Side-chain changes in a minibinder against the molybdopterin synthase catalytic subunit

The starting design was a 93-residue minibinder that laid its third and fourth helices against the catalytic subunit of molybdopterin synthase. All structures and binding effects described here were computed, and none was measured.

Target: MKHFTLYQGSLDIPKIYSQWYEFSKDKNCGALLTFCGIVREEGGIEALSFDIYESLLKKWFDEWQKRVDFDGISLLFAHSIGDVAIHESSYFAGILSKQRKLGLKLLNEFVEDFKASAPIWKYDVINKERIYAKERSTKLCGAGLLKG

Starting design: QLPFSPREQAAFRIFADLFQTRGEAFIRALEAFFGPGTPDDQEFTRFLAEKLRRFLAAGGPISDDDAERLFRIAKLHFGSERTIAFVEYARRQ

Structure prediction before any mutation:
Amino acid sequence: MKHFTLYQGSLDIPKIYSQWYEFSKDKNCGALLTFCGIVREEGGIEALSFDIYESLLKKWFDEWQKRVDFDGISLLFAHSIGDVAIHESSYFAGILSKQRKLGLKLLNEFVEDFKASAPIWKYDVINKERIYAKERSTKLCGAGLLKG
Amino acid sequence: QLPFSPREQAAFRIFADLFQTRGEAFIRALEAFFGPGTPDDQEFTRFLAEKLRRFLAAGGPISDDDAERLFRIAKLHFGSERTIAFVEYARRQ
């Protein structure tokens, strides 16, 4: 089972979760914690579409994994390339942890950093045309742009 | 998301300002600075330049979040020191 996997189109979440659960048996971990991104219907979209710089996304994941190796944490990551229809999933993150509190904290940080830093471009699909999707986030005082 | 060091924070502020105020000239500075490099650097530079041009073509000011994302992506590929060096180079252009 690979810790990092990209898929063309929508994720088969039940199948991926089953694979991650089997992988967890070798890790002597007390928790498998997950975040599943689901495409919501909003703004008249038909789907979201994802363009990924794959080698750099792998580097991002590997740097994250190195950062948490000392804590005995295993990261798991799956993402879609291309079109993902409304109500389907494009993003699945997982953490195998010995302690739930550290795992939940790191899951939040992992998901937030993915949204801020991963080399993934998101487009709305409307009338079969890809339109750049504006990202929305909460600005951190003193951490973001000067204009914020 | 991970915090910037003080040097990274300063560079990010300049990066965002230069992209906003100089547009295509900023992108050409990026290509000039990183274009002489490994094949991986050249491929990534073309990718990043393409994305920056799409932001310019969309019009209006780039959002704070989008600018931060682009800076973090540049940092991810080139590393902190090379990204900071580019920002200093671009400022002088």
């Amino acid at each position: 089972m690979k810790h990092f996997t990209l898929y063309q189109g929508s994720l088969d979440i039940p199948k991926i979760y089953s694979q991650w659960y089997e992988f967890s048996k070798d890790k002597n971990c007390g928790a498998l914690l997950t975040f599943c991104g689901i495409v919501r219907e909003e703004g008249g979209i038909e789907a979201l579409s994802f363009d990924i710089y794959e080698s750099l996304l792998k580097k991002w994941f590997d740097e994250w994994q190195k950062r948490v190796d000392f804590d005995g944490i295993s990261l798991l990551f799956a993402h879609s390339i291309g079109d993902v229809a409304i109500h389907e999933s494009s993003y699945f993150a997982g953490i195998l942890s010995k302690q739930r509190k550290l795992g939940l904290k790191l899951l939040n940080e992992f998901v937030e950093d993915f949204k801020a830093s991963a080399p993934i471009w998101k487009y709305d699909v409307i009338n079969k045309e890809r339109i750049y999707a504006k990202e929305r986030s909460t600005k951190l005082c003193g951490a973001g742009l000067l204009k914020g | 998301q991970l915090p910037f060091s003080p040097r990274e924070q300063a560079a990010f502020r300049i990066f965002a300002d230069l992209f906003q105020t100089r547009g295509e000239a900023f992108i050409r500075a990026l290509e000039a600075f990183f274009g002489p490099g490994t094949p991986d650097d050249q491929e990534f530079t073309r990718f990043l330049a393409e994305k920056l041009r799409r932001f310019l073509a969309a019009g209006g000011p780039i959002s704070d979040d989008d600018a931060e994302r682009l800076f973090r992506i540049a940092k991810l590929h080139f590393g902190s020191e090379r990204t900071i060096a580019f920002v200093e180079y671009a400022r002088r252009q």

Binder helix 3 ran past the target's loop residue Tyr53 and across strands bearing Asp51, Trp121, Tyr123 and Tyr132. Helix 4 covered the target from Ala116 to Trp121 and reached its helical residues Leu56, Lys59 and Trp60. Each step altered the working design, the best so far, and was judged against it.

1. R72E reversed the charge of a helix 4 arginine that rested on the target's Ala116 and Ser117. With it introduced, predicted affinity fell, and the change was dropped. The variant could not be placed reliably. Those target residues end a helix, where exposed carbonyl oxygens may suit a positive neighbour better than a negative one.

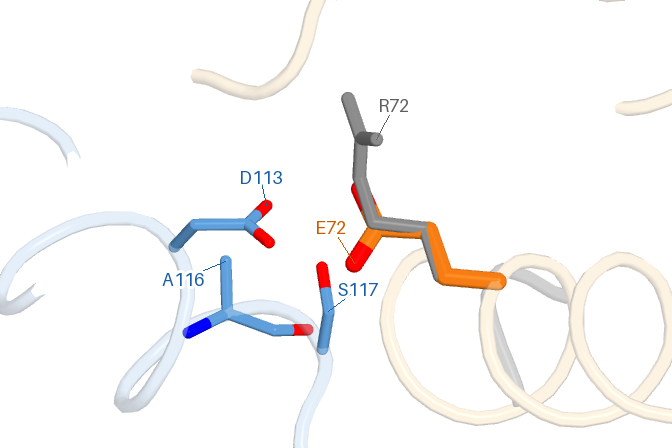
R72E, laid onto the earlier pose, with the old side chain gray, the new one orange, and target Asp113, Ala116 and Ser117 blue. Throughout, dashed lines are the polar contacts of just the one model drawn; the text goes by what most predictions agree on, which may be fewer bonds.

2. D65H replaced a helix 4 aspartate that had no persistent contact with the target. In silico, the variant's affinity was on par with the working design, and the aspartate stayed. Although the pose shifted, histidine found no lasting partner either.

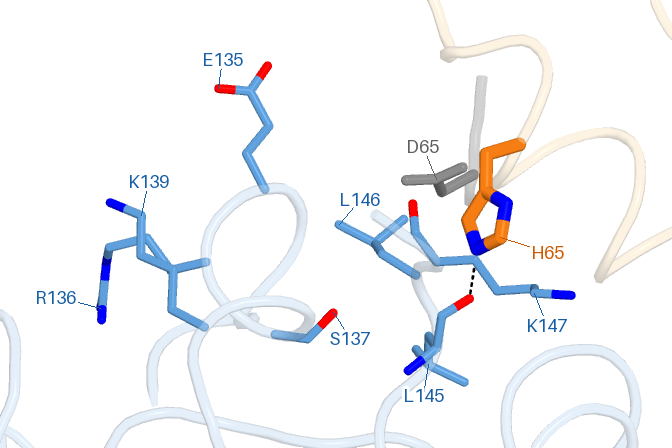
D65H with target Glu135, Arg136 and Lys139.

3. R54E reversed a charge on helix 3, where arginine lay against the target's Tyr123 and hydrogen-bonded to it. Taken on its own, the change was predicted to favor binding strongly, and it entered the working design. Glutamate kept both interactions, while binder Lys51 now lay near the target's like-charged Arg130. The contacts did not explain the gain, though an acid may have eased the local crowding of positive charge.

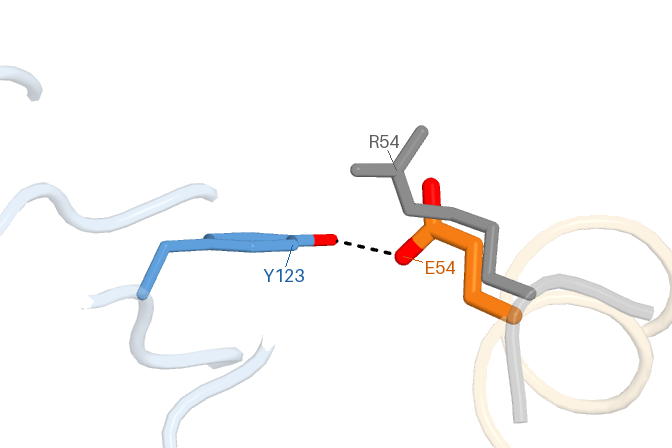
R54E with target Tyr123.

4. R69M removed a helix 4 arginine that touched the target's Ala116 and hydrogen-bonded to its backbone at Ala118 and Ile120. With methionine in place, the binder was expected to bind far worse, so arginine remained. The pose moved, binder Met69 and Leu70 met target Trp121, and binder Ile73 left target Ala118. The new nonpolar contacts apparently could not replace the hydrogen bonds.

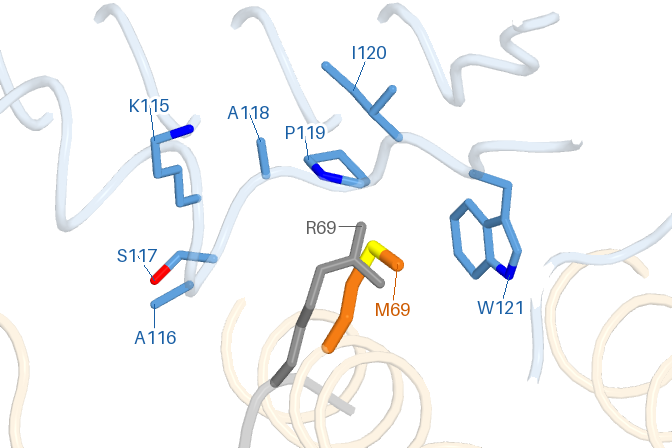
R69M with target Ala116, Ala118, Ile120 and Trp121.

5. F47M exchanged a helix 3 ring, seated against the target's Tyr53 and Trp121, for a flexible chain. Computed affinity fell sharply, and the change was discarded. No dependable pose emerged, but the two target aromatics probably needed a broad, flat partner.

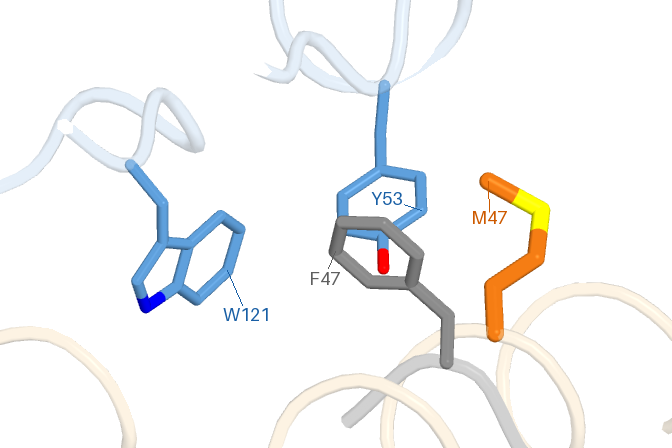
F47M with target Tyr53 and Trp121.

6. P61M replaced a binder loop proline that made no regular contact with the target. The variant's modelled affinity declined relative to the working design, and proline was retained. Methionine made no regular contact either, leaving the loss unexplained at the interface. Proline's rigidity may have shaped the loop between the binding helices.

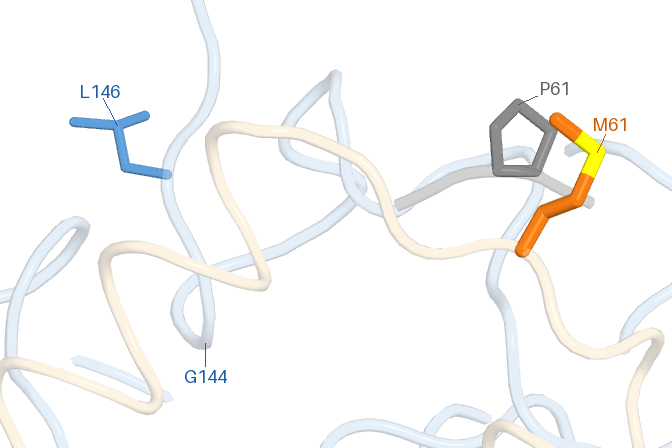
P61M with target Gly144 and Leu146.

7. I73V and L76F altered helix 4, where the isoleucine touched the target's Ala118, Pro119 and Trp121, and the leucine touched its Leu56, Lys59 and Trp60. Taken together, they were predicted to disfavor binding strongly, and neither was kept. In a shifted pose, valine reached only Pro119, while phenylalanine added target Glu63 but lost a backbone hydrogen bond to Lys59. Binder Glu54 also approached the target's like-charged Asp51, and binder Arg69 lost its bond to target Ile120. Either change could have unseated the helix.

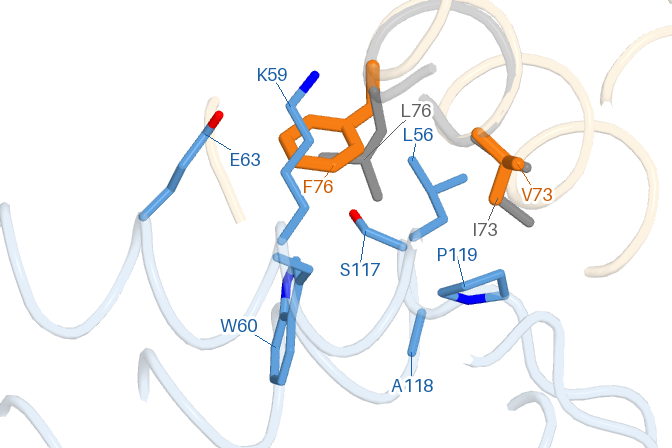
I73V and L76F with target Leu56, Lys59, Trp60 and Pro119.

8. F47L put a branched aliphatic group in place of the binder ring that met target Tyr53 and Trp121. The binder was then expected to bind much worse, and phenylalanine stayed. As with methionine, no trustworthy pose was found, suggesting that hydrophobicity alone was insufficient here.

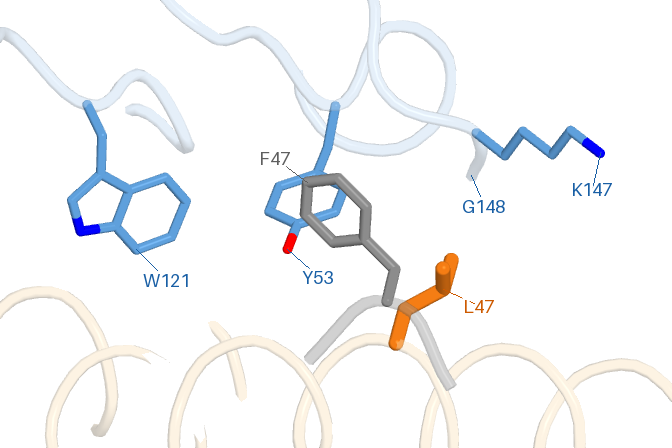
F47L with target Tyr53 and Trp121.

9. F55M replaced a helix 3 phenylalanine that leaned on the target's Tyr132. With it introduced, predicted affinity rose, and the change was carried forward. Methionine touched the same tyrosine, so no new partner accounted for the gain. Its flexible chain may have fitted the ring more comfortably.

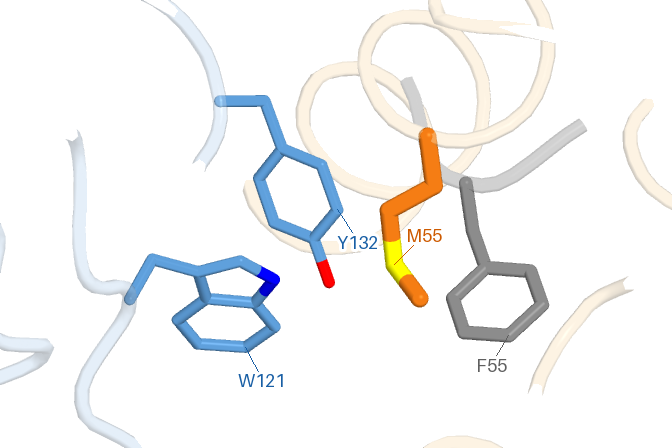
F55M with target Trp121 and Tyr132.

10. Q1F changed the binder's first residue, which lay on the target's Asp113 and Ala116. In silico, affinity was about level with the working design, which kept glutamine. Phenylalanine held both contacts and added target Glu112, but this largely acidic patch probably offered a ring little reward.

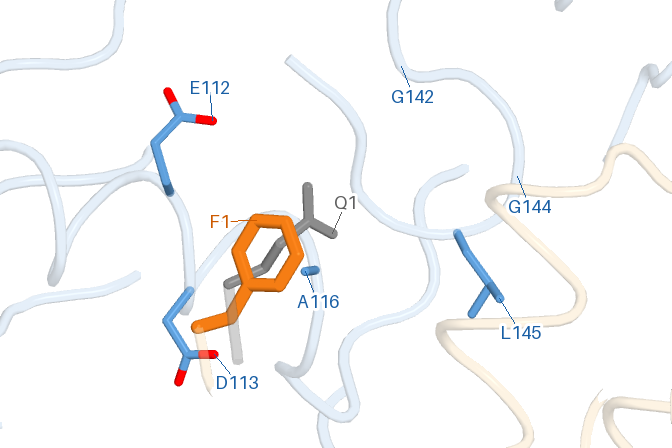
Q1F with target Glu112, Asp113 and Ala116.

11. G60A added a methyl group to a binder loop glycine that grazed the target's Lys134. On its own, it appeared neutral for predicted binding and was not adopted. Alanine settled against Lys134, but the backbone of binder Gly59 lost its hydrogen bond to that lysine. The two effects may have cancelled.

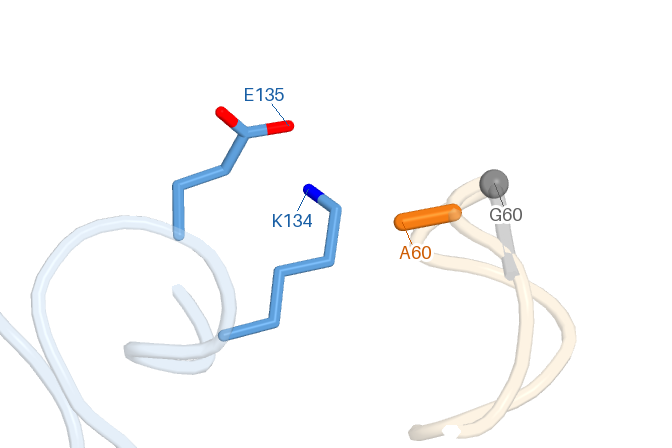
G60A with target Lys134 and Glu135.

12. I73S put a small polar residue where the helix 4 isoleucine covered target Ala118, Pro119 and Trp121. With serine in place, the binder was expected to bind worse, and isoleucine remained. The pose shifted, and serine only brushed the target's Leu56, Ser117, Pro119 and Trp121. It probably left a nonpolar patch underfilled.

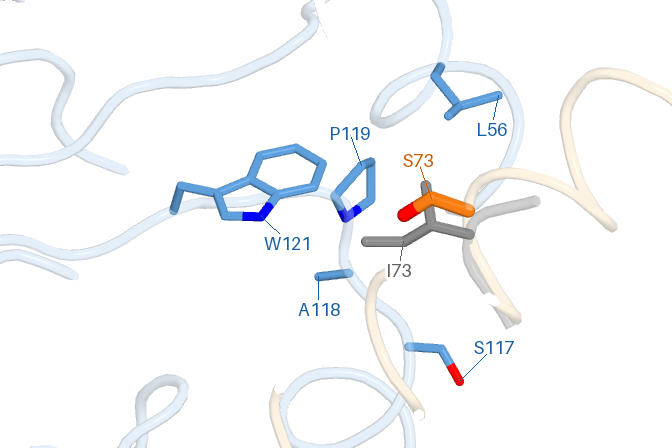
I73S with target Leu56, Ala118, Pro119 and Trp121.

13. L2F and I73L changed a binder loop leucine that skimmed target Arg67 and Asp113, and the isoleucine over target Ala118, Pro119 and Trp121. With both introduced, computed affinity fell steeply, and the pair was dropped. Phenylalanine met the target's Trp64 and Arg67, while the new leucine missed Ala118. Isoleucine's branching may have mattered, but the two changes were not separated.

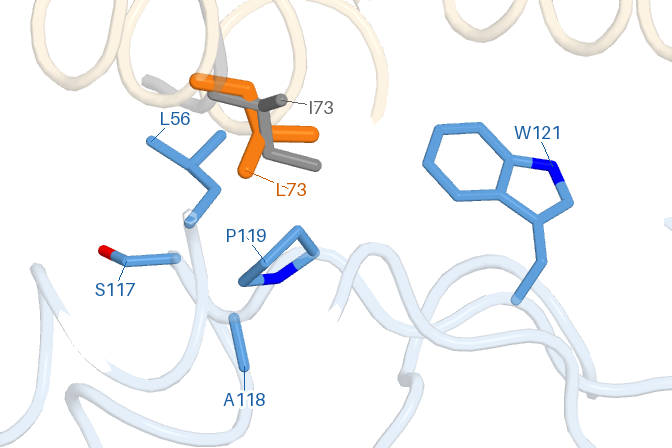
I73L with target Ala118, Pro119 and Trp121.

14. Q1M and F47R replaced the binder's terminal glutamine, on target Asp113 and Ala116, and its ring on target Tyr53 and Trp121. Modelled affinity declined far below that of the working design, and neither change was kept. In an altered pose, methionine touched target Glu112 and Ala116 and formed a main-chain hydrogen bond with target Glu109. Arginine held Tyr53 but lost Trp121. Removal of the ring was the likelier cause, given steps 5 and 8, though it was not isolated here.

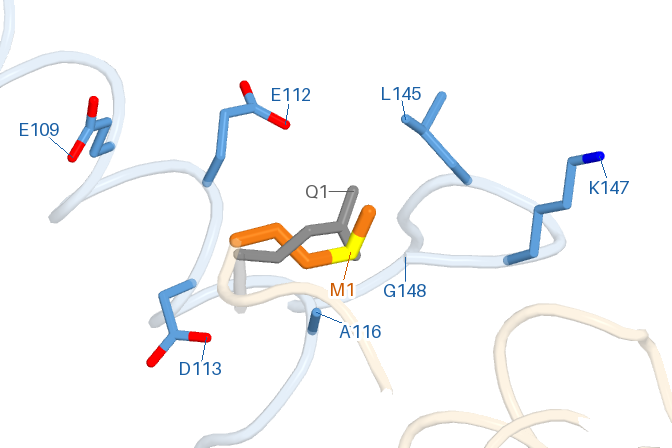
Q1M with target Glu109, Glu112 and Ala116.

15. R69V shortened the helix 4 residue that touched target Ala116 and hydrogen-bonded to the backbone of target Ala118. Taken alone, it was predicted to disfavor binding heavily and was set aside. Valine touched the target's Ala116 and Leu140. Like methionine, it had no side-chain donor for the target backbone, which probably explained both losses.

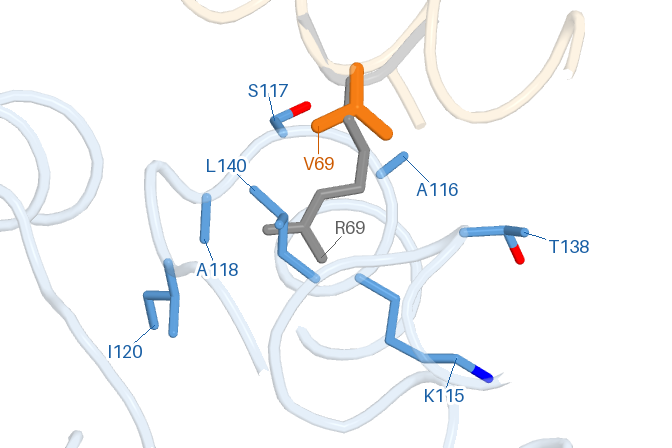
R69V with target Ala116, Ala118 and Leu140.

16. D66F replaced a helix 4 aspartate that hydrogen-bonded to the target's Tyr132. With phenylalanine in place, weaker binding was expected, so aspartate stayed. The ring made only glancing contact with target Trp121 and Tyr132, and binder Ile73 parted from Trp121. A useful polar bond seemed to have been traded for poorly seated bulk.

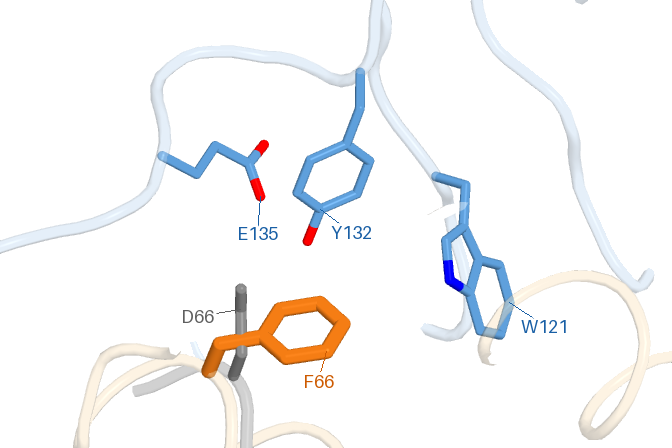
D66F with target Trp121, Tyr132 and Glu135.

17. Q1S and L48F shortened the binder's glutamine on target Asp113 and Ala116 and enlarged a helix 3 leucine on target Trp121. With both introduced, predicted affinity rose, and both joined the working design. Serine scarcely reached the target, phenylalanine kept the Trp121 contact, and binder Arg69 gained contact with target Ser117. A broader face against the tryptophan may have helped, but neither change was tried alone.

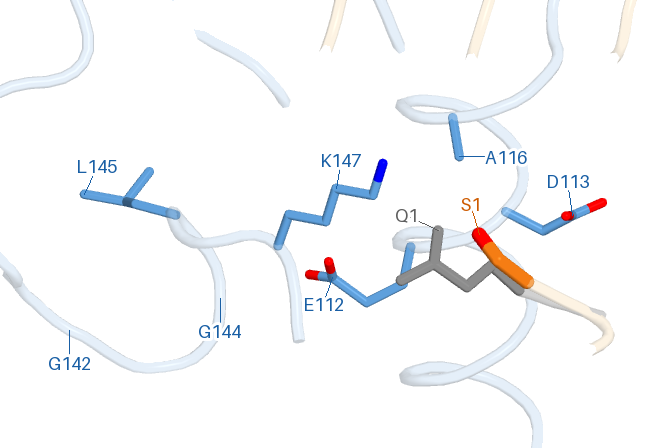
Q1S with target Glu112, Asp113 and Ala116.

18. R69K swapped one positive residue for another, where the binder's arginine touched target Ala116 and Ser117 and bonded to the target backbone at Ala118 and Ile120. In silico, affinity was on par with the working design, and arginine was retained. Lysine touched Ala116 and hydrogen-bonded to the backbone of target Lys115 and Ala118, suggesting that either long, positive donor could serve.

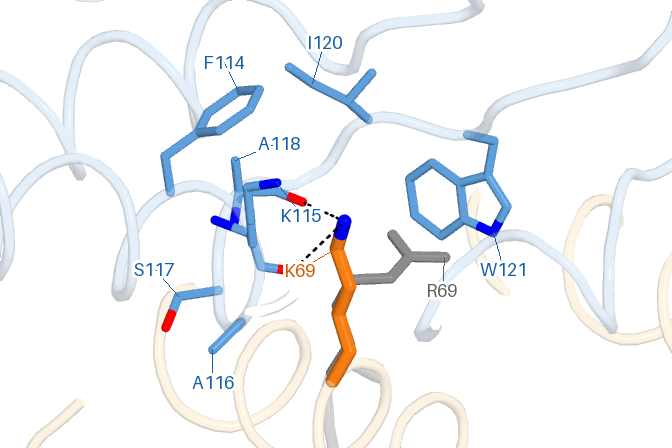
R69K with target Lys115, Ala116, Ala118 and Ile120.

The best design came from step 17 and carried Q1S, L48F, R54E and F55M. It was predicted to bind far better than the start, through a confidently modelled interface.

Final design: SLPFSPREQAAFRIFADLFQTRGEAFIRALEAFFGPGTPDDQEFTRFFAEKLREMLAAGGPISDDDAERLFRIAKLHFGSERTIAFVEYARRQ

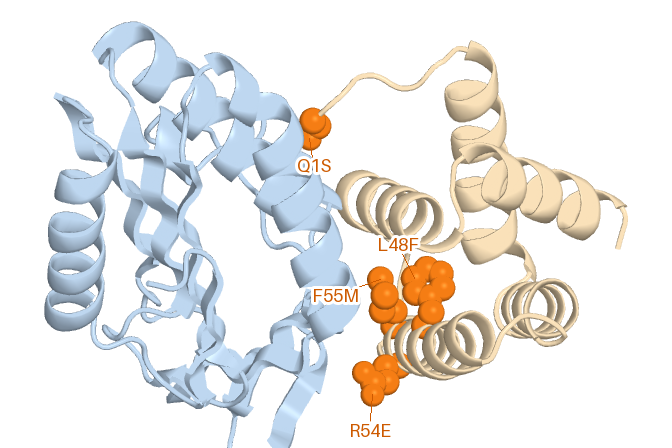
The final complex, with the target pale blue, the binder pale orange, and side chains that differ from the start as orange spheres.

Against this target, the predictions favored nonpolar packing around Trp121, flanked by hydrogen bonds. On binder helix 3, that meant an aromatic ring at 47 against target Tyr53 and Trp121, glutamate over arginine at 54 beside target Tyr123, and methionine over phenylalanine at 55 on target Tyr132. Phenylalanine at 48 was supported only together with serine at 1. On helix 4, they favored aspartate at 66, arginine or lysine at 69 to engage the target backbone, and isoleucine at 73 over target Pro119. Binder Phe44, Lys51 and Leu76 also lined the interface but were never varied alone. The changes to avoid, by these predictions, were removing the ring at 47 or the proline at 61, and placing a bulky ring at 66, a nonpolar residue at 69, an acid at 72 or a small polar residue at 73.